Engineer: The target is a chemotaxis phosphatase CheX-like domain-containing protein from Syntrophus, and the site is mostly helical, with some loop residues.

Its sequence is: MMEAMGKLREMITTSTFEVYEKMFFIFLEPVERKDIAYDMSTEITFKGPVEGSMKMFLTDGLVSCMVQNMLSISDEEVSDSMREDCAREATNMVCGNLLRNYDSSNVFSLSIPTCQKNNQGDLMPACSEPQADLWQAVFDSDGETLGVLLQMQRS

The starting binder, a nanobody, is: QVQLVESGGGMVQPGGSLRLSCAASGFTLSDYYMSWVRRAPGKGPEWVSYISLILGSGIYADSVKGRFTISRDNAKNTLYLQMNSLKPEDTALYYCARQNRDDGKPRLYWGQGTQVTVSS

Modelled complex:
Amino acid sequence: MMEAMGKLREMITTSTFEVYEKMFFIFLEPVERKDIAYDMSTEITFKGPVEGSMKMFLTDGLVSCMVQNMLSISDEEVSDSMREDCAREATNMVCGNLLRNYDSSNVFSLSIPTCQKNNQGDLMPACSEPQADLWQAVFDSDGETLGVLLQMQRS
Amino acid sequence: QVQLVESGGGMVQPGGSLRLSCAASGFTLSDYYMSWVRRAPGKGPEWVSYISLILGSGIYADSVKGRFTISRDNAKNTLYLQMNSLKPEDTALYYCARQNRDDGKPRLYWGQGTQVTVSS
Repeated sequence: MMEAMGKLREMITTSTFEVYEKMFFIFLEPVERKDIAYDMSTEITFKGPVEGSMKMFLTDGLVSCMVQNMLSISDEEVSDSMREDCAREATNMVCGNLLRNYDSSNVFSLSIPTCQKNNQGDLMPACSEPQADLWQAVFDSDGETLGVLLQMQRS
Repeated sequence: QVQLVESGGGMVQPGGSLRLSCAASGFTLSDYYMSWVRRAPGKGPEWVSYISLILGSGIYADSVKGRFTISRDNAKNTLYLQMNSLKPEDTALYYCARQNRDDGKPRLYWGQGTQVTVSS
């Protein structure tokens, strides 16, 4: 059986840290939090030796900080279009980094990420029960939130 | 070494067009977020546009949306800004900028800039 799946939450955490620190200069702290509020969500799908999807759930403040650090601009200059683009870019980088850490020997096919605003005030889906194909991690940075939800199964 | 050289500026009448170029060397342009920033006389820097890394599409400030187009040519390692329907308020020194990843702080590498002047 694939022992790498048993460590997948740790791989989500490591892969996410690497992207956020390298590309956005943001240091995330993993947290055990429920009822996660967010402002936008993204989704990417992937195919290969394993297949599935990854979703990210982000507060506007986090994404604004990502844009400000990426472009060296002030908060007043950050637009919704910039936040959406940056969230999609981050989703692609985290997923690609995760899959490389999971299986560096094979090539994966990734979709173009999508981005949706959370106009209804929904909470991040809770993974309150262990499931064979679902992992999640939640992070904090100065009161801003990032949630990652991974679905992965053998092809 | 990282180097950015802007060109293509000049004087043009209102309603005219110009195409700015930014030749990059010392790095692969498509590996970095690239942007155009302008500085009007007596003002601080104003972000104009950047190109999305994954999609390669342009994101624009409201003041230039619909009139300016950012693009890149990866084979020539060059960034472009096509400016149409120019207005006097577009008069500025235009800079090409690259994200700096080297010192752990968020800042940009800048070129020397190219002057755009829109006047009758």

Analyst: Numbering runs sequentially along each chain, with no antibody scheme. The binder's CDR2 loop meets the target's acidic Asp85 and Glu89, while CDR3 lies against target Met23, Phe25, Leu71 and Ser72. All structures and binding outcomes here are computed rather than measured.

Engineer: The starting binder is our reference. Does editing its serine 57 to threonine, glutamine 99 to alanine and asparagine 100 to isoleucine weaken binding?

Analyst: No, predicted binding strengthens greatly, and this candidate becomes the reference. Gln99 hydrogen-bonds to the backbone of target Met23, whereas Ala99 rests against target Met70, a plausible nonpolar match. Before and after, position 57 has no lasting contact and position 100 only grazes target Phe25. No single edit can take the credit.

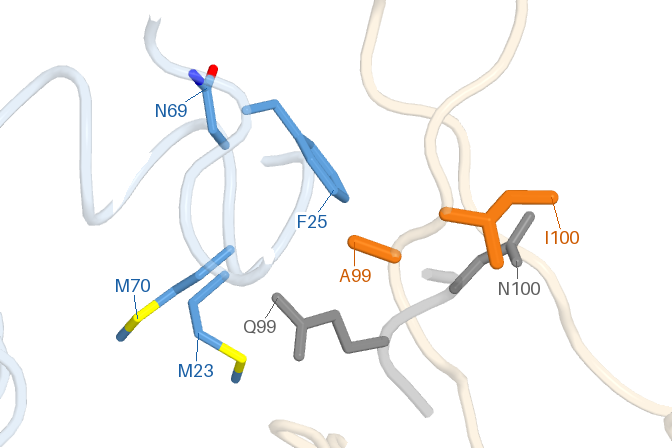
Glutamine 99 to alanine and asparagine 100 to isoleucine, old side chains gray and new orange, with target Met23, Phe25 and Met70 in blue. Each close-up shows one of several predicted models, with close polar atoms joined by dashes; the description keeps to bonds found in a majority of the models.

Engineer: Would leucine 55 to aspartate with proline 106 to alanine likely compromise the binder's hold?

Analyst: Yes, severely, the predictions say. In the reference, Leu55's backbone hydrogen-bonds to target Glu89, and Pro106 sits against target Phe25 and Asn69. The candidate cannot be placed reliably. Aspartate may repel Glu89, and alanine may sacrifice proline's packing and rigidity.

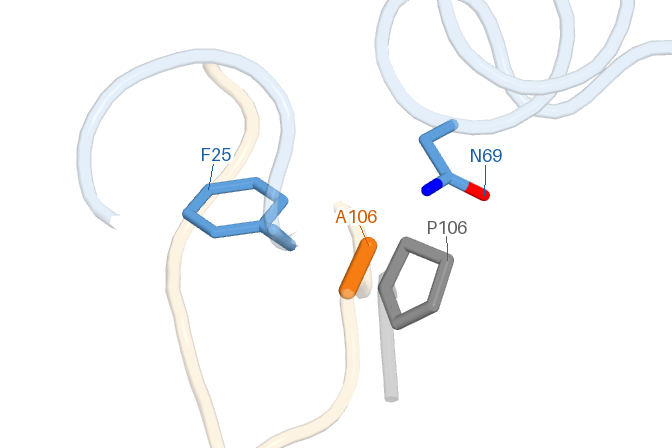
Proline 106 to alanine, beside target Phe25 and Asn69.

Engineer: Hypothetically, would isoleucine 54 to serine make binding worse or better?

Analyst: Much worse, by prediction. Ile54 lies against target Glu89 and Asn92, and its backbone hydrogen-bonds to Glu89. With serine, no convincing bound arrangement emerges, suggesting that the larger nonpolar side chain helps seat CDR2.

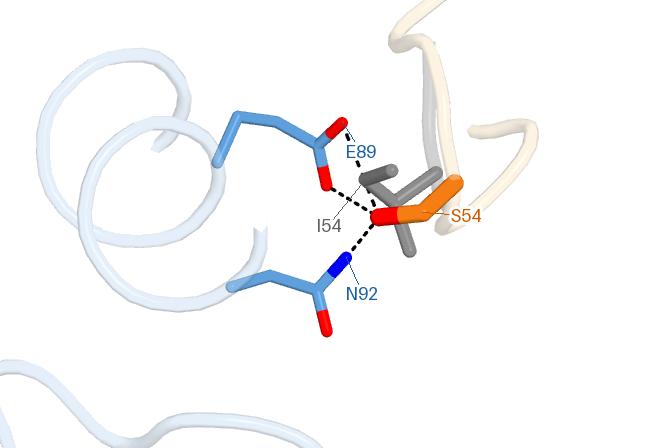
Isoleucine 54 to serine, beside target Glu89 and Asn92.

Engineer: How does leucine 53 to proline with arginine 101 to leucine change affinity?

Analyst: It raises predicted affinity, making this the reference. Leu53 touches target Met23 and Met93 and makes a backbone hydrogen bond to Glu89. Pro53 cannot donate that bond, but nestles against Glu89 and Met93. Target Glu89 also loses its bond with binder Tyr33 and gains one with Ser52, while binder Leu55 settles against target Arg88 and Glu89. Leu101 keeps arginine's contact with target Phe25 but loses Phe27. Proline may shape CDR2 favorably, though either edit could be responsible.

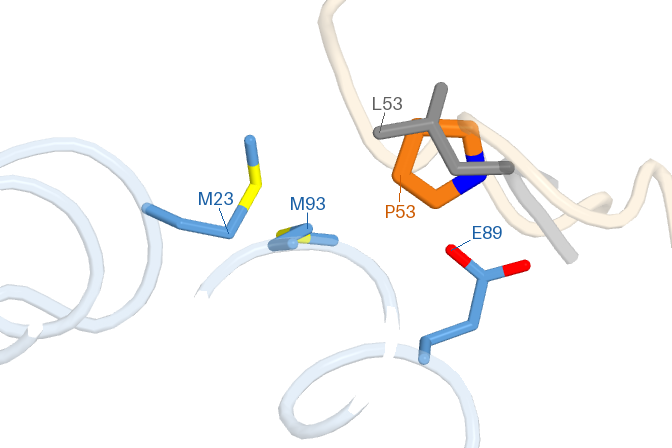
Leucine 53 to proline, with target Met23, Glu89 and Met93.

Engineer: Does combining isoleucine 100 to methionine, leucine 101 to methionine and leucine 108 to tyrosine weaken binding?

Analyst: Yes, modelled binding falls sharply. Both methionines keep their predecessors' contact with target Phe25. Tyr108 retains leucine's packing against target Leu71 and Ser72, adds Met70, and hydrogen-bonds to the target backbone from Asn69 to Ser72. These richer contacts do not explain the loss.

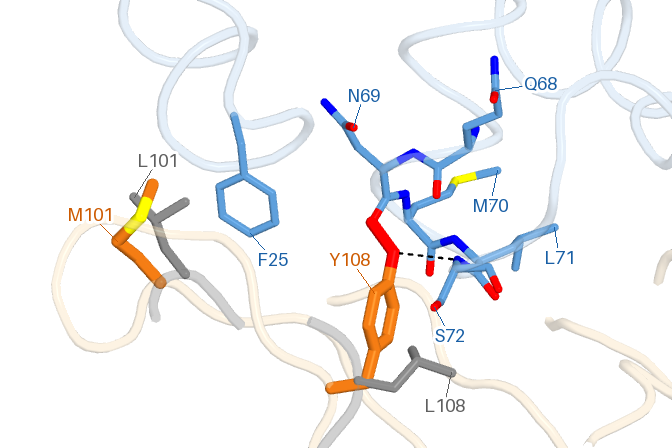
Leucine 108 to tyrosine and leucine 101 to methionine, with target Phe25 and Gln68 through Ser72.

Engineer: Would tyrosine 33 to phenylalanine, isoleucine 54 to glycine and leucine 101 to arginine likely compromise the hold?

Analyst: Yes, a looser hold is expected. Phe33 keeps tyrosine's contacts and adds target Met93, and Arg101 still meets target Phe25. Gly54, however, loses isoleucine's packing against target Asn92 and Met93 and its backbone bond to Glu89. That seems the likeliest cause, since serine there also hurts.

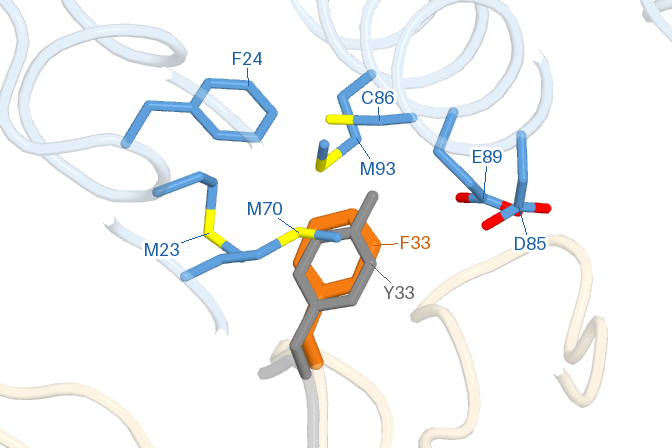
Tyrosine 33 to phenylalanine, among target Met23, Phe24, Met70, Glu89 and Met93.

Engineer: Would isoleucine 59 to histidine with leucine 108 to valine make this a worse binder or a better one?

Analyst: Far worse, as computed. His59 extends isoleucine's contact with target Asp85 to Ser81 and Met82, but the shorter Val108 keeps only target Ser72 and loses Leu71. That missing hydrophobic contact may matter, although histidine could share the blame.

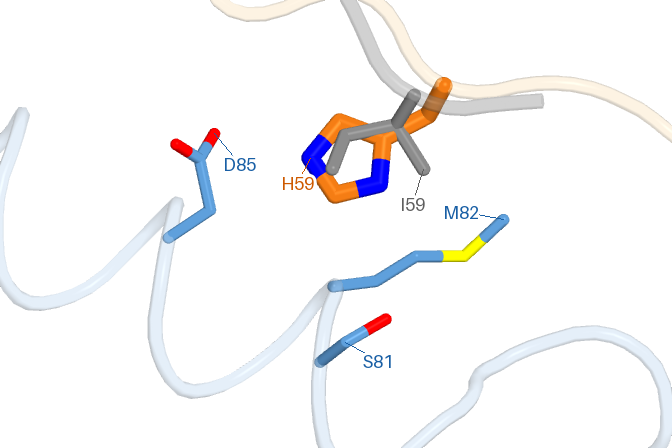
Isoleucine 59 to histidine, with target Ser81, Met82 and Asp85.

Engineer: How does leucine 108 to lysine change affinity?

Analyst: It lowers predicted affinity greatly. Leu108 leans on target Leu71 and Ser72, while the lysine candidate finds no dependable placement. A charged side chain probably suits the nonpolar surface of Leu71 poorly.

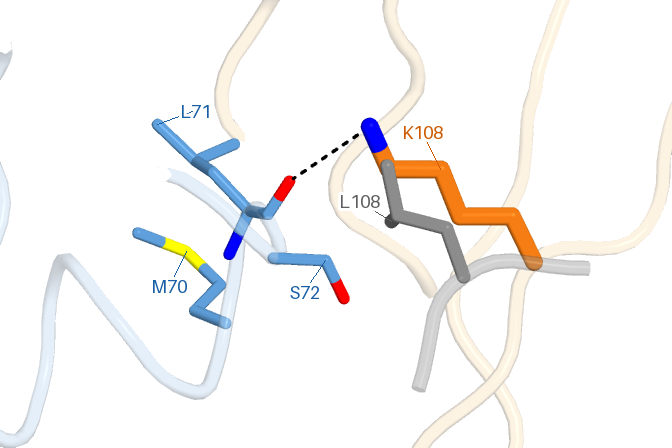
Leucine 108 to lysine, with target Met70, Leu71 and Ser72.

Engineer: Does threonine 57 to tyrosine weaken binding?

Analyst: Yes, it is predicted to. In the current reference, Thr57 fits against target Asp85, whereas Tyr57 merely brushes target Asp85 and Ile112. The ring may be too bulky to sit where threonine does.

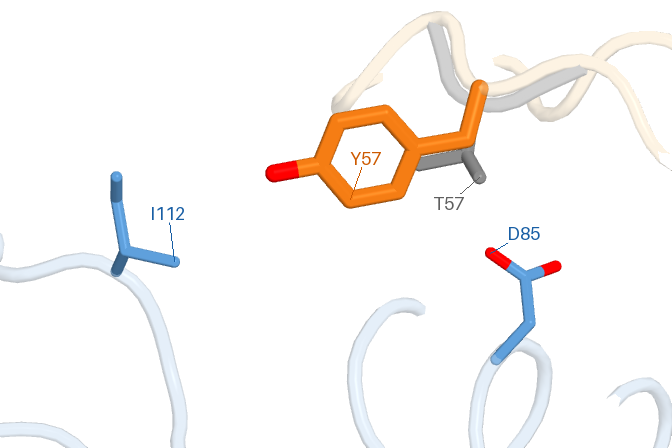
Threonine 57 to tyrosine, with target Asp85 and Ile112.

Engineer: Would leucine 55 to lysine, leucine 101 to phenylalanine and proline 106 to tyrosine likely loosen the hold?

Analyst: Yes, the expected loss is large. Leu55 contacts target Arg88, Glu89 and Pro113, while binder Leu101 and Pro106 share target Phe25. The candidate's contacts are uncertain because it has no credible bound position. Lysine might repel Arg88, and the new rings might crowd Phe25.

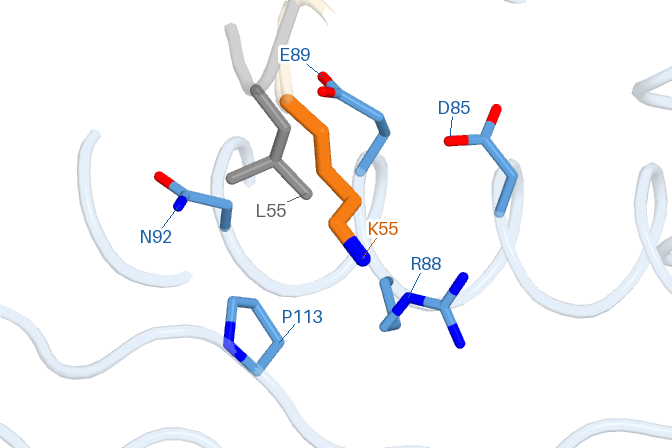
Leucine 55 to lysine, overlaid on the reference pose, with target Arg88, Glu89 and Pro113.

Engineer: Hypothetically, would tyrosine 33 to isoleucine with alanine 99 to histidine make binding worse or better?

Analyst: Much worse in the prediction, which yields no trustworthy complex. Tyr33 spans target Met23, Phe24, Met70 and Glu89, and binder Ala99 also touches Met70. Isoleucine may lack the ring's reach, and histidine may overfill alanine's space.

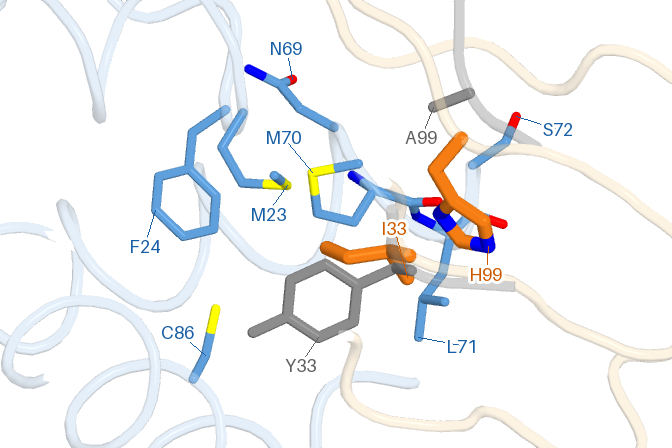
Tyrosine 33 to isoleucine and alanine 99 to histidine, overlaid on the reference pose, with target Met23, Phe24 and Met70.

Engineer: How do tyrosine 32 to tryptophan, serine 52 to alanine and alanine 99 to asparagine change affinity?

Analyst: Computed affinity drops steeply. Tyr32 skims target Met23, whereas Trp32 lies against target Lys22. Ala52 still touches target Glu89 but lacks serine's hydrogen bond. Asn99 trades target Met70 for Phe25 and a bond to Met23's backbone. The lost serine bond and Met70 contact plausibly outweigh the gains.

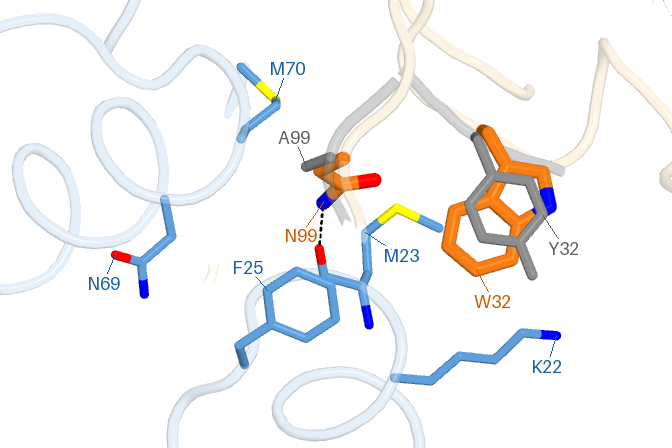
Alanine 99 to asparagine and tyrosine 32 to tryptophan, with target Lys22, Met23, Phe25 and Met70.

Engineer: Does glycine 58 to serine weaken binding?

Analyst: No, it strengthens predicted binding, and this candidate becomes the reference. Neither residue touches the target consistently. Elsewhere, binder Ile59 gains contact with target Ser81, and binder Tyr33 loses target Met23. Serine, being less flexible than glycine, may steady CDR2, but the contacts give no clear explanation.

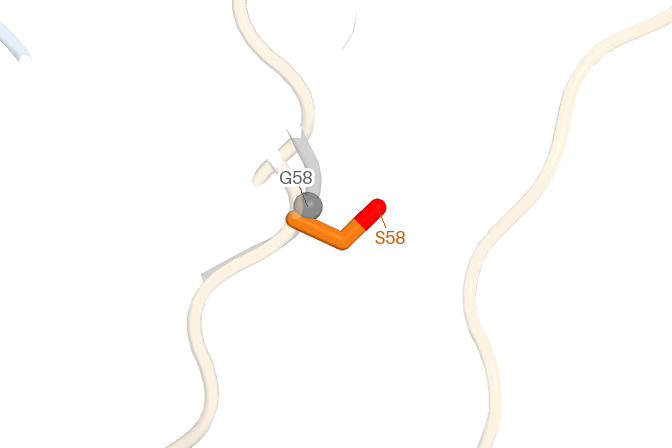
Glycine 58 to serine, with no target residue close enough to draw.

Engineer: Would isoleucine 100 to serine likely compromise the hold?

Analyst: Yes, the modelled hold is far weaker. Both residues only graze target Phe25, so contacts do not account for it. Isoleucine's branched, nonpolar side chain may support CDR3's own shape.

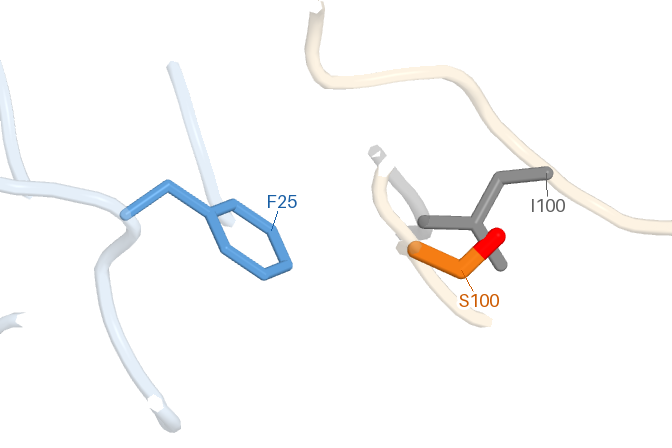
Isoleucine 100 to serine, near target Phe25.

Engineer: Would tyrosine 33 to phenylalanine, serine 52 to arginine and leucine 101 to glycine make binding worse or better?

Analyst: Predicted binding is far worse, with no reliable bound geometry. In the reference, Tyr33 meets target Met70 and Glu89, Ser52 hydrogen-bonds to target Glu89, and Leu101 covers target Phe25. Arginine may be too large despite its complementary charge, and glycine offers Phe25 no side chain.

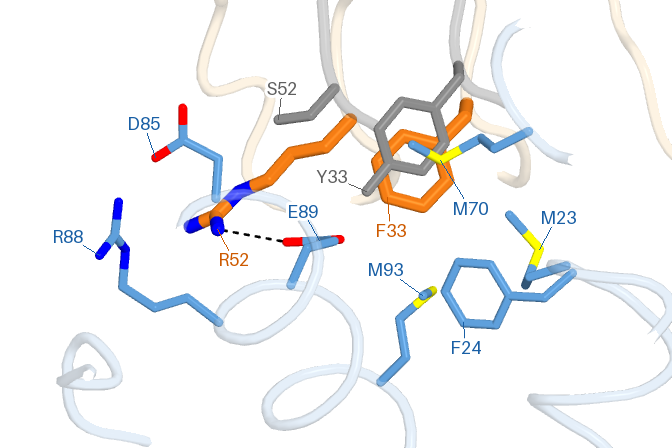
Tyrosine 33 to phenylalanine and serine 52 to arginine, overlaid on the reference pose, with target Met70, Asp85 and Glu89.

Engineer: Which design comes out best overall?

Analyst: The reference carrying leucine 53 to proline, serine 57 to threonine, glycine 58 to serine, glutamine 99 to alanine, asparagine 100 to isoleucine and arginine 101 to leucine. It is predicted to bind far better than the start, with a confidently modelled interface.

Its sequence is: QVQLVESGGGMVQPGGSLRLSCAASGFTLSDYYMSWVRRAPGKGPEWVSYISPILGTSIYADSVKGRFTISRDNAKNTLYLQMNSLKPEDTALYYCARAILDDGKPRLYWGQGTQVTVSS

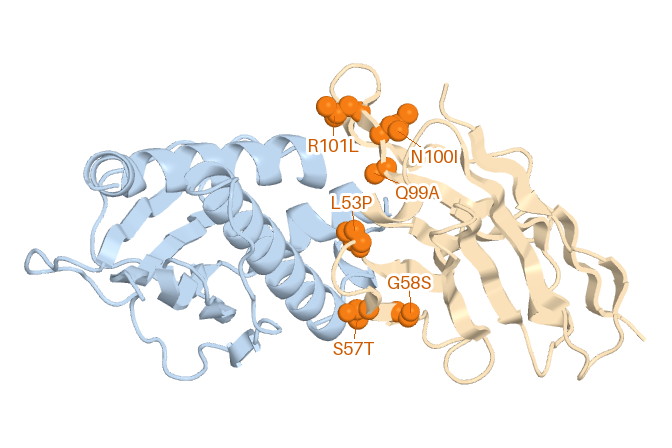
The whole final complex, target pale blue and binder pale orange, with side chains that differ from the start as orange spheres.

Engineer: What does this target want from a binder?

Analyst: At target Asp85 and Glu89, the predictions favor neutral hydrogen-bond donors: the hydroxyls of binder Tyr50, Ser52 and Thr57, and the backbone of Ile54 and Leu55. Nonpolar side chains at binder positions 53 to 55 pack around Glu89.

They also favor well-fitted hydrophobic partners: Tyr33 and small Ala99 for target Met70, Leu101 and Pro106 for target Phe25, and Leu108 for target Leu71. Binder Ser58 and Ile100 are preferred despite little or no direct contact.

Single edits argue against serine at binder position 54 or 100, tyrosine at 57 and lysine at 108. Combined edits suggest, less firmly, avoiding charge at 55, larger polar residues at 99, and replacement of Ser52 or Pro106. Extra contacts alone do not ensure better predicted binding.